# Mutating an antibody Fv against a bacterial 2Fe-2S ferredoxin-type domain

An acidic surface is awkward to bind. Its carboxylates are well hydrated, and a binder that covers them must make up for the displaced water while also fitting the nonpolar side chains between them. That is the problem at this site on a bacterial 2Fe-2S ferredoxin-type domain-containing protein, and the binder is an antibody Fv. The structures and binding changes described here are computational predictions, not experimental observations.

Target sequence: MGVKVEFRATGKTLEWDDSFDNILEFAEENGIELENECRTGVCGTCKVKLIEGEIEMEQEDGLEDSDRDENMILPCVAIPTTDIVIDA

Starting Fv: VH: QVQLVQSGAEVKKPGSSVKVSCKASGGTSSRYIIHWVRQAPGQGLEWIGRISLFFGTANYNQKFKGRATITADKSTSTAYMELSSLRSEDTAVYYCARYDSSGGRLLAYWGQGTLVTVSS VL: QIQLTQSPSSLSASVGDRVTITCSASSSVPHIYWYQQKPGKAPKAWIYYADNLASGVPSRFSGSGSGTDYTLTISSLQPEDFATYYCQQGNVYSFTFGGGTKVEIK

Co-folded model of the target and the binder:
């Protein structure tokens, strides 16, 4: 049983599958569109607010300090480590 | 059963360094985050930082940047916290802790603690 | 960085009393978490998402609040509730603990 990923604005809660490399690809496979461009975590286009739970990220280059204050994450380089709620 | 087992107590001189280990075992996931929290005698809890075991990326309390180094060996599920340039006020019990899969940012599992004593 | 202020810093009460501990955040947070710590022991997870009891926590404990103001309440204090209680908040990048509230039983 994987952790739960809730896409709050979309209204879907899905069970995470460890075969995905990141939340962006997981969302796409489940028909959920997230903004993206570089897919490497450097441009910041994919950033979304993490409402609840915890994630691991490969890098934070696309985030500014104000983004961190708002708990923004980069789904293109992030994986969940607990049940999470994303503002998307 | 999730279990966090820390290295033993240490006595250090001012100006030296200490490296505390935290080995995670049990549970069903190899992907998780380890937090480091310390508590000086008679004082409250103080967050030092955290590390992703999967990516090896760490975030630190700004108070400890430049002195604390948190690393991980994911092949052994072990996190390490090294604190350099030790002072007497670094005398504390150092804990590692982690989340459960539910419960948000609740640190559900704690190690037994490692007492680090800094004295001349 | 968000600061958490707990009140009171300590209190004494009799067995059976209702006890309320407050945790105030310097700016709005989505949730507060609570821990119980007894002398010489690691903290224990106590309350999550402001008002959910962790596994094994007696029902005399409750949590409430939102935004900046949160409380932990013990409806009928028991001798085993002697401990220090800490509130906590955090995000992906930083964590903050309150200064603690020591509960002593008369």
């Amino acid at each position: 049983m994987g952790v739960k990923v809730e896409f709050r604005a979309t209204g879907k809660t899905l069970e995470w599958d460890d075969s995905f490399d990141n939340i962006l690809e997981f969302a796409e496979e489940n028909g959920i569109e997230l903004e993206n461009e570089c897919r490497t975590g450097v441009c910041g286009t994919c950033k979304v607010k993490l409402i609840e739970g915890e994630i691991e990220m490969e890098q934070e280059d696309g985030l500014e300090d104000s983004d961190r204050d708002e708990n923004m994450i980069l789904p293109c380089v992030a994986i969940p480590t607990t049940d999470i709620v994303i503002d998307a | 059963q999730v279990q966090l087992v820390q290295s033993g107590a240490e006595v250090k001189k001012p100006g030296s360094s200490v490296k505390v280990s935290c080995k995670a075992s049990g549970g069903t996931s190899s992907r998780y985050i380890i937090h480091w929290v310390r508590q000086a005698p008679g004082q409250g809890l103080e967050w030092i930082g955290r590390i992703s075991l999967f990516f090896g990326t760490a975030n630190y309390n700004q108070k400890f940047k430049g002195r604390a180094t948190i690393t991980a060996d994911k092949s052994t599920s072990t996190a390490y916290m090294e604190l350099s340039s030790l002072r007497s006020e670094d005398t504390a019990v150092y804990y590692c802790a982690r989340y459960d899969s539910s419960g948000g940012r609740l640190l559900a599992y704690w190690g037994q603690g490692t007492l680090v004593t800094v004295s001349s | 960085q968000i600061q958490l202020t707990q009140s009171p810093s300590s209190l004494s009460a009799s067995v059976g009393d209702r006890v309320t501990i407050t945790c105030s955040a310097s700016s709005s947070v989505p949730h507060i978490y609570w821990y119980q710590q007894k002398p010489g022991k690691a903290p224990k997870a106590w309350i999550y998402y402001a008002d959910n009891l962790a596994s094994g926590v007696p029902s005399r404990f409750s949590g409430s609040g939102s935004g900046t103001d949160y409380t932990l309440t013990i409806s009928s204090l028991q001798p085993e509730d002697f401990a220090t209680y800490y509130c906590q908040q955090g995000n992906v990048y930083s964590f903050t603990f309150g200064g603690g509230t020591k509960v002593e039983i008369k």

Numbering runs sequentially along each chain and follows no antibody scheme. In the starting model, the heavy-chain loops gather around target E54, E56 and I79, while light-chain CDR-L3 reaches target I55, M57 and L63. Each variant is built on, and compared with, the best design so far, which we call the reference.

Variant 1. Light-chain Y93Q is predicted to weaken binding greatly. This CDR-L3 tyrosine lies against target M57, E60, L63 and R68 and hydrogen-bonds to the backbone of M72. With glutamine, the Fv cannot be placed reliably. An amide can still form hydrogen bonds, so the likelier deficit is the broad packing surface of the ring.

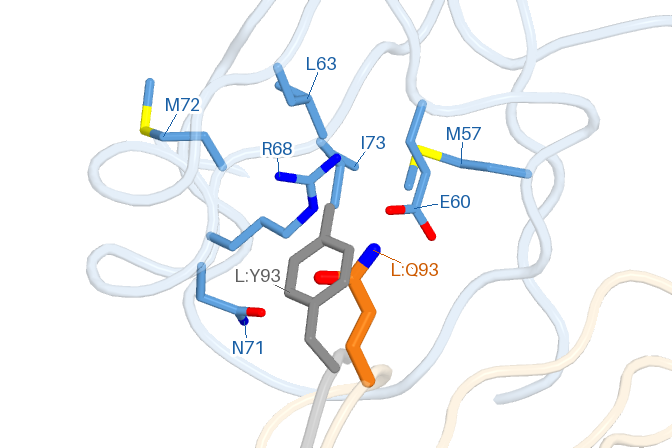
Light-chain Y93Q, laid onto the reference pose, with the old side chain gray, the new one orange and target residues, including M57, L63 and R68, blue. Here and below, any dashes link polar atoms that lie close in one sampled model; the text follows the consensus of the predictions, so the two can differ.

Variant 2. Heavy-chain T57S + light-chain Y33R underperforms badly in silico. The CDR-H2 threonine hydrogen-bonds to the backbone of target M57, whereas the CDR-L1 tyrosine has no persistent target contact. Serine keeps the hydroxyl but loses a methyl group, and arginine puts a charge where a ring was. No dependable complex emerges, and we cannot divide the blame between the mutations.

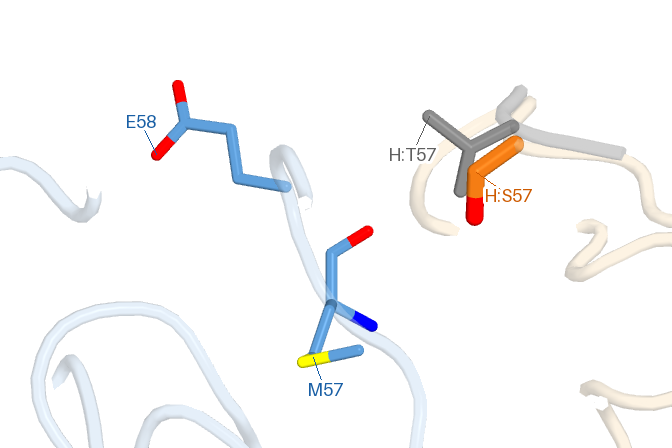
Heavy-chain T57S, laid onto the reference pose, beside target M57 and E58.

Variant 3. With heavy-chain F55L + S101L, computed binding goes down sharply. In the reference, F55 of CDR-H2 covers target E56, M57, E58 and I79, and S101 of CDR-H3 makes a backbone-to-backbone hydrogen bond with target D83. The variant's binding geometry is uncertain. Losing the aromatic face, crowding CDR-H3 with a leucine, or both could be responsible.

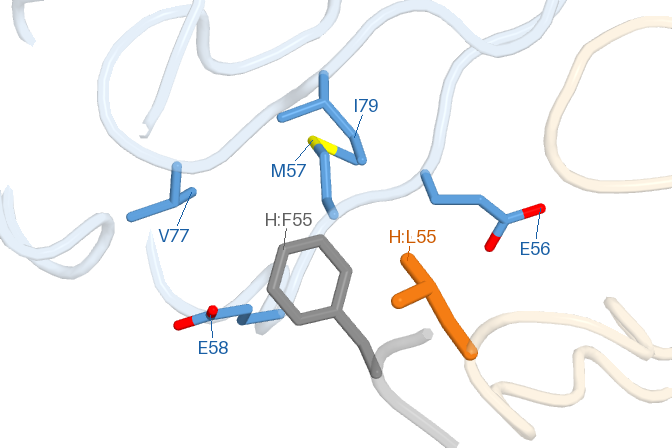
Heavy-chain F55L with target E56, M57, E58 and I79.

Variant 4. Heavy-chain R31Y is a much poorer predicted binder. The CDR-H1 arginine forms a salt bridge with target D18 and rests against I79. Tyrosine removes the charge and introduces a rigid ring that may be hard to accommodate. Without a trustworthy pose, those effects cannot be separated.

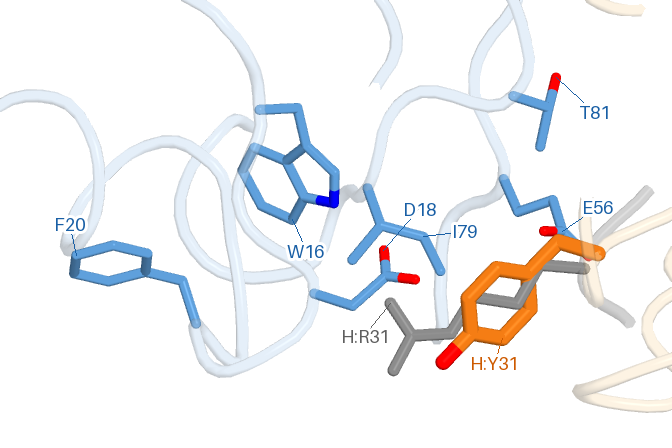
Heavy-chain R31Y, laid onto the reference pose, near target W16, D18, F20 and I79.

Variant 5. Heavy-chain L107K is expected to hurt binding severely. This CDR-H3 leucine has no lasting contact with the target, so direct contacts do not explain why the variant fails to dock convincingly. Perhaps the leucine supports the loop through nonpolar packing that a charged lysine would disturb.

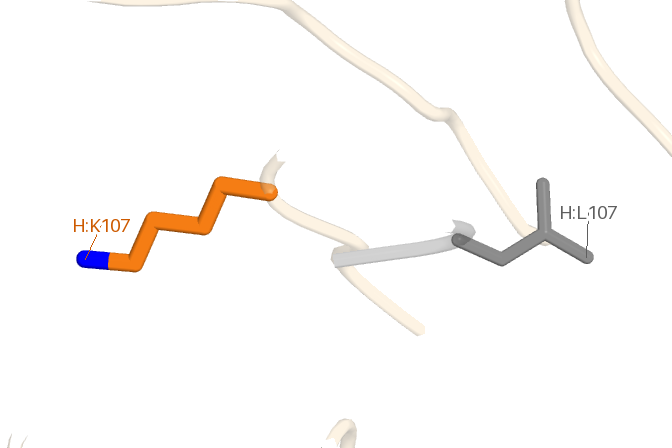
Heavy-chain L107K, laid onto the reference pose, with no target residue close enough to draw.

Variant 6. Heavy-chain S101T is predicted to strengthen binding. Threonine preserves the backbone hydrogen bond from CDR-H3 to target D83 and adds packing against target V3. Its extra methyl group plausibly reaches a small nonpolar surface that serine leaves uncovered, without demanding much room. This variant becomes the reference, and S101T is carried forward.

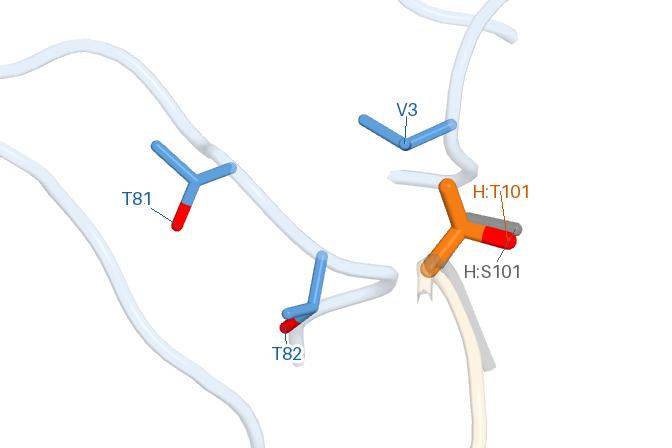
Heavy-chain S101T with target V3, T81 and T82.

Variant 7. Heavy-chain T57K + light-chain G90S outperforms the reference in silico. The threonine's hydrogen bond to the target M57 backbone gives way to a lysine that runs along E58, Q59 and E60 and forms a salt bridge with E60. Heavy-chain R31 also gains packing on target D18 and a hydrogen bond to its backbone. Light-chain position 90, in CDR-L3, makes no regular target contact before or after. A long cation beside an acidic loop is the natural explanation, but the serine could contribute through loop shape, and neither mutation is tested alone. Both join the reference.

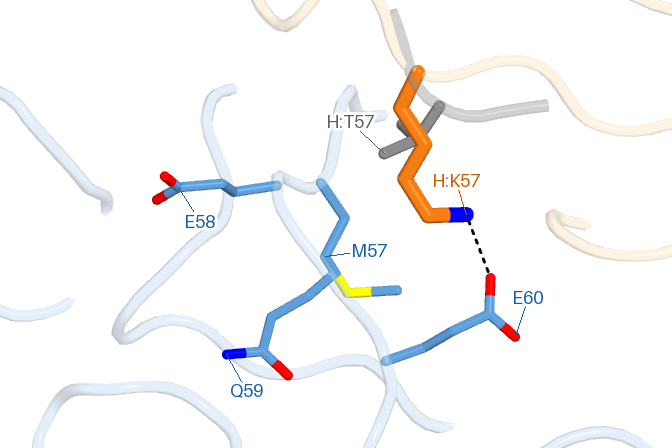
Heavy-chain T57K with target M57, E58, Q59 and E60.

Variant 8. Light-chain Y93Q, now on the updated reference, again makes a far poorer predicted binder. Glutamine keeps neither the ring's packing on target M57, E60, L63 and R68 nor its hydrogen bond to M72. The Fv shifts, heavy-chain R31 loses part of its hold on target D18, and heavy-chain Y32 loses a backbone hydrogen bond to target E56. Such distant effects suggest that the light-chain tyrosine helps position the whole Fv.

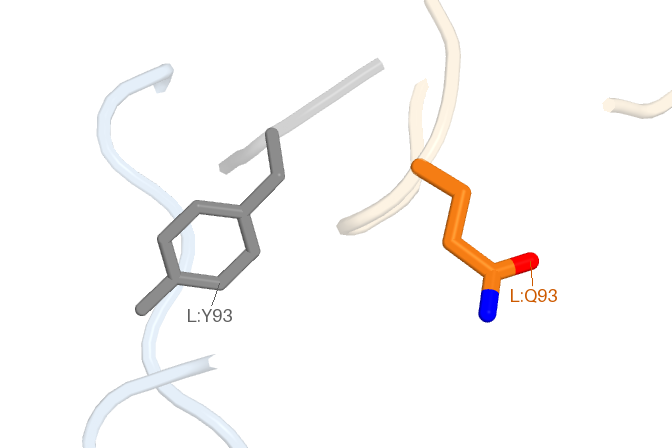
Light-chain Y93Q, with the reference binder laid onto the new pose and no target residue near enough to draw.

Variant 9. For heavy-chain T28V + Y99N, computed binding goes down. T28 in CDR-H1 touches target M1, a contact that valine does not maintain. Y99 in CDR-H3 hydrogen-bonds to target E54 and packs against E54 and T82, whereas asparagine only grazes E54, T81 and T82. It is probably too short to do the tyrosine's work, although either mutation may contribute to the decline.

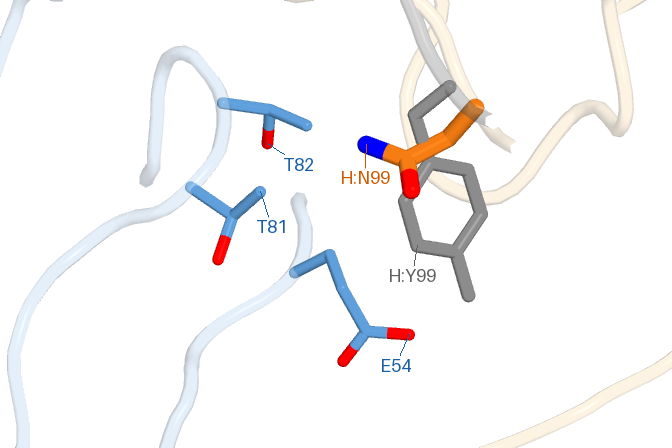
Heavy-chain Y99N with target E54, T81 and T82.

Variant 10. Heavy-chain G104A underperforms by a wide margin in silico. This CDR-H3 glycine merely brushes target G53 and T82, yet adding a methyl group leaves no credible pose. Such light contacts hardly explain the result. There may be no room for a side chain, or the loop may need backbone angles that only glycine adopts comfortably.

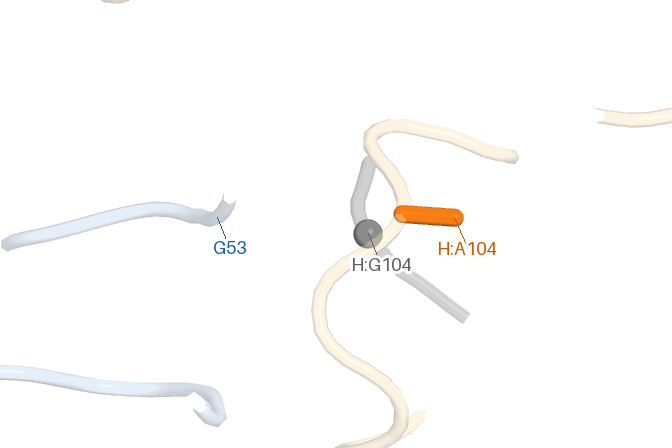
Heavy-chain G104A beside target G53.

Variant 11. Heavy-chain R105L is predicted to weaken binding drastically. The CDR-H3 arginine forms a salt bridge with target E54 and hydrogen-bonds to the backbone of G53. Leucine can do neither, and the modelled complex becomes unreliable. Covering a carboxylate while removing its countercharge is probably expensive.

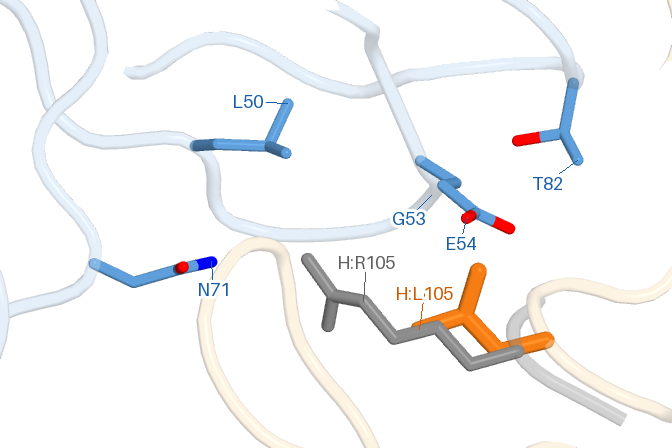
Heavy-chain R105L with target L50, G53, E54 and N71.

Variant 12. Heavy-chain Y99R sends computed binding steeply down. The tyrosine offers target E54 a hydrogen bond and lays its ring against E54 and T82. Arginine could in principle pair with E54, but no well-defined pose results. The site may need the ring's shape, and with heavy-chain R105 already engaging that glutamate, another cation may be unwelcome.

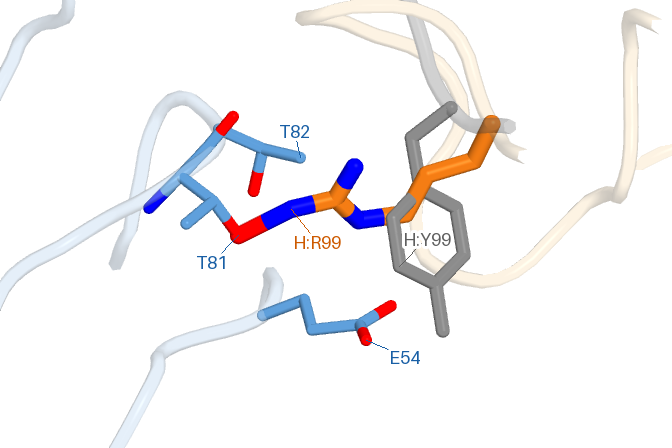
Heavy-chain Y99R with target E54, T81 and T82.

Variant 13. Heavy-chain F55L, this time alone, is expected to hurt binding a great deal. Leucine still touches target E56 and E58 but loses the phenylalanine's contacts with M57 and I79. Heavy-chain R31 and Y32 also give up contacts with target D18 and E56, respectively, and new packing of heavy-chain I33 on target T81 does not compensate. The smaller, branched side chain seems unable to span the patch that the ring covers.

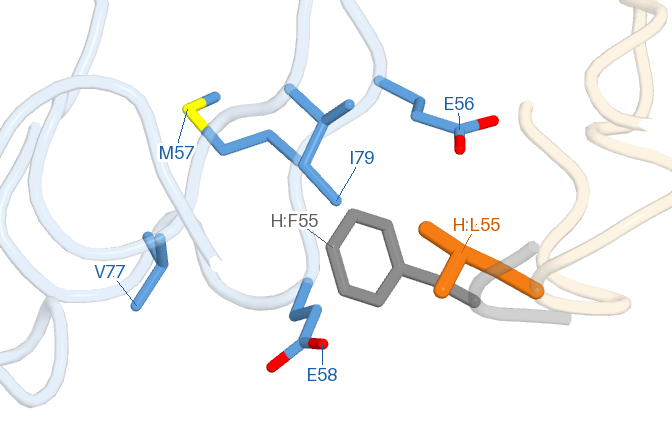
Heavy-chain F55L with target E56, M57, E58, V77 and I79.

Variant 14. Light-chain V92N gives a much poorer predicted binder. This CDR-L3 valine sits against target I55, and its backbone hydrogen-bonds to target N71. Asparagine could make the same backbone bond, so the probable trouble is a polar amide facing a nonpolar isoleucine. The variant's pose is too uncertain to confirm this.

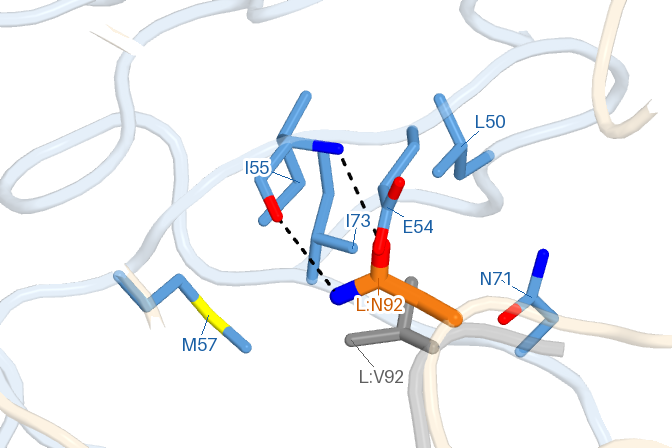
Light-chain V92N with target I55, M57, N71 and I73.

Variant 15. Heavy-chain R105I strongly underperforms in silico. Isoleucine cannot supply the salt bridge to target E54 or the side-chain hydrogen bond to G53, and like leucine it yields no convincing complex. Since differently branched hydrophobic residues fare alike, the arginine's charge, reach and hydrogen bonding are probably what matter.

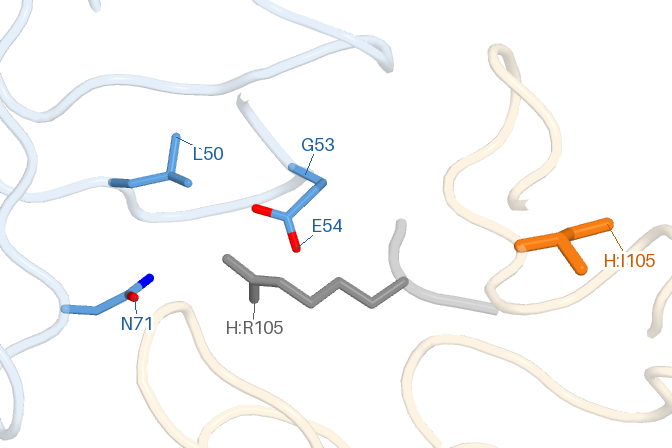
Heavy-chain R105I, laid onto the reference pose, near target L50, G53, E54 and N71.

Variant 16. Heavy-chain R31G leaves computed binding essentially unchanged. Glycine gives up the arginine's contacts with target D18 and I79, salt bridge included, and keeps only the backbone hydrogen bond to T81. In possible compensation, heavy-chain S30 gains a hydrogen bond to the target P80 backbone and heavy-chain I33 packs against target T81. The salt bridge thus looks dispensable, suggesting that R31Y, though made on an earlier reference, suffers more from its ring than from the lost charge. The reference keeps arginine.

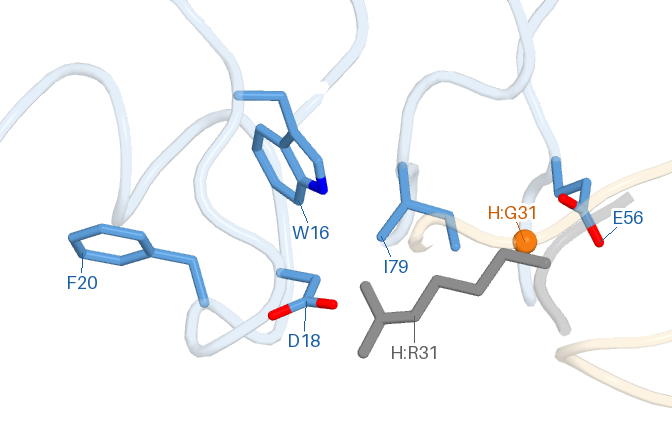
Heavy-chain R31G with target W16, D18, F20 and I79.

Variant 17. Heavy-chain Y32F + F55M is predicted to weaken binding severely. Position 32 in CDR-H1 loses its backbone hydrogen bond to target E56, although methionine still reaches target E56, M57, E58 and I79, as F55 does. Heavy-chain F54 also loses its backbone bond to E56, and heavy-chain K57 leaves target Q59, while heavy-chain I33 gains contact with target T81. Either mutation could be disturbing the loops around E56, so touching the same residues need not mean fitting equally well.

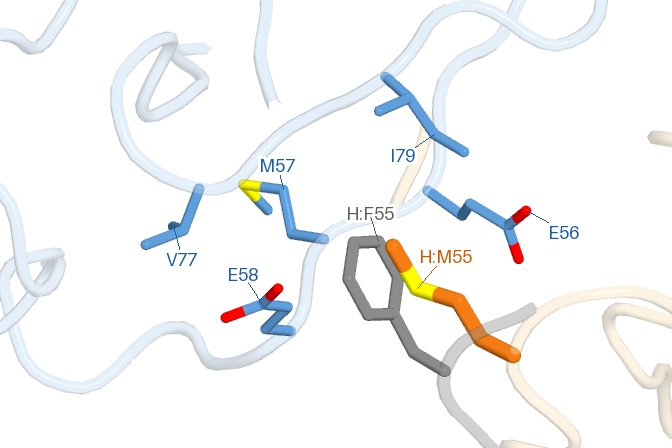
Heavy-chain F55M with target E56, M57, E58 and I79.

The best design overall is variant 7, carrying heavy-chain T57K + S101T and light-chain G90S. It is a far better predicted binder than the starting Fv, though its interface is modelled with only moderate confidence.

Final Fv: VH: QVQLVQSGAEVKKPGSSVKVSCKASGGTSSRYIIHWVRQAPGQGLEWIGRISLFFGKANYNQKFKGRATITADKSTSTAYMELSSLRSEDTAVYYCARYDTSGGRLLAYWGQGTLVTVSS VL: QIQLTQSPSSLSASVGDRVTITCSASSSVPHIYWYQQKPGKAPKAWIYYADNLASGVPSRFSGSGSGTDYTLTISSLQPEDFATYYCQQSNVYSFTFGGGTKVEIK

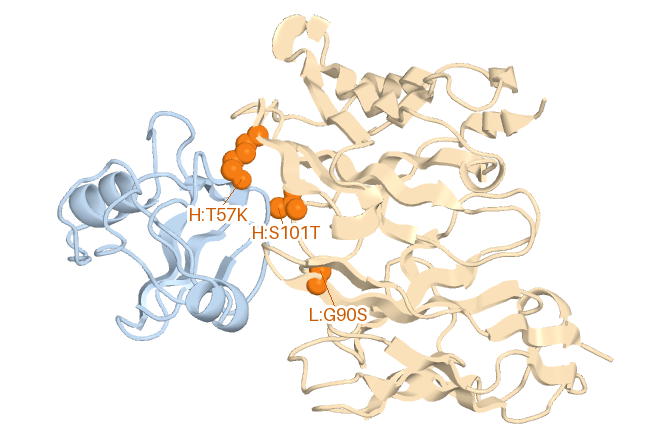
The final complex, with the target pale blue, the binder pale orange and the side chains that differ from the start as orange spheres.

For this target, the predictions favor carefully placed partners for its glutamates, flanked by aromatic packing. Target E54 is best served by arginine at heavy-chain 105 and tyrosine at heavy-chain 99. Target E56 takes hydrogen bonds from heavy-chain S52 and the backbones of heavy-chain Y32 and F54, an arrangement that appears worth preserving. The nonpolar patches favor phenylalanine at heavy-chain 55, tyrosine at light-chain 93 and valine at light-chain 92. Threonine at heavy-chain 101 is expected to help by reaching target V3, and lysine at heavy-chain 57, facing target E60, is favored in combination with serine at light-chain 90.

The predictions disfavor replacing those aromatic rings, making heavy-chain 105 hydrophobic, putting an amide at light-chain 92 or enlarging heavy-chain G104. Heavy-chain 31 accepts arginine or glycine, but tyrosine fares poorly. Nor is positive charge a general remedy for this acidic surface, since it lowers computed binding at heavy-chain 99 and 107. It appears useful where it can reach a carboxylate without sacrificing packing.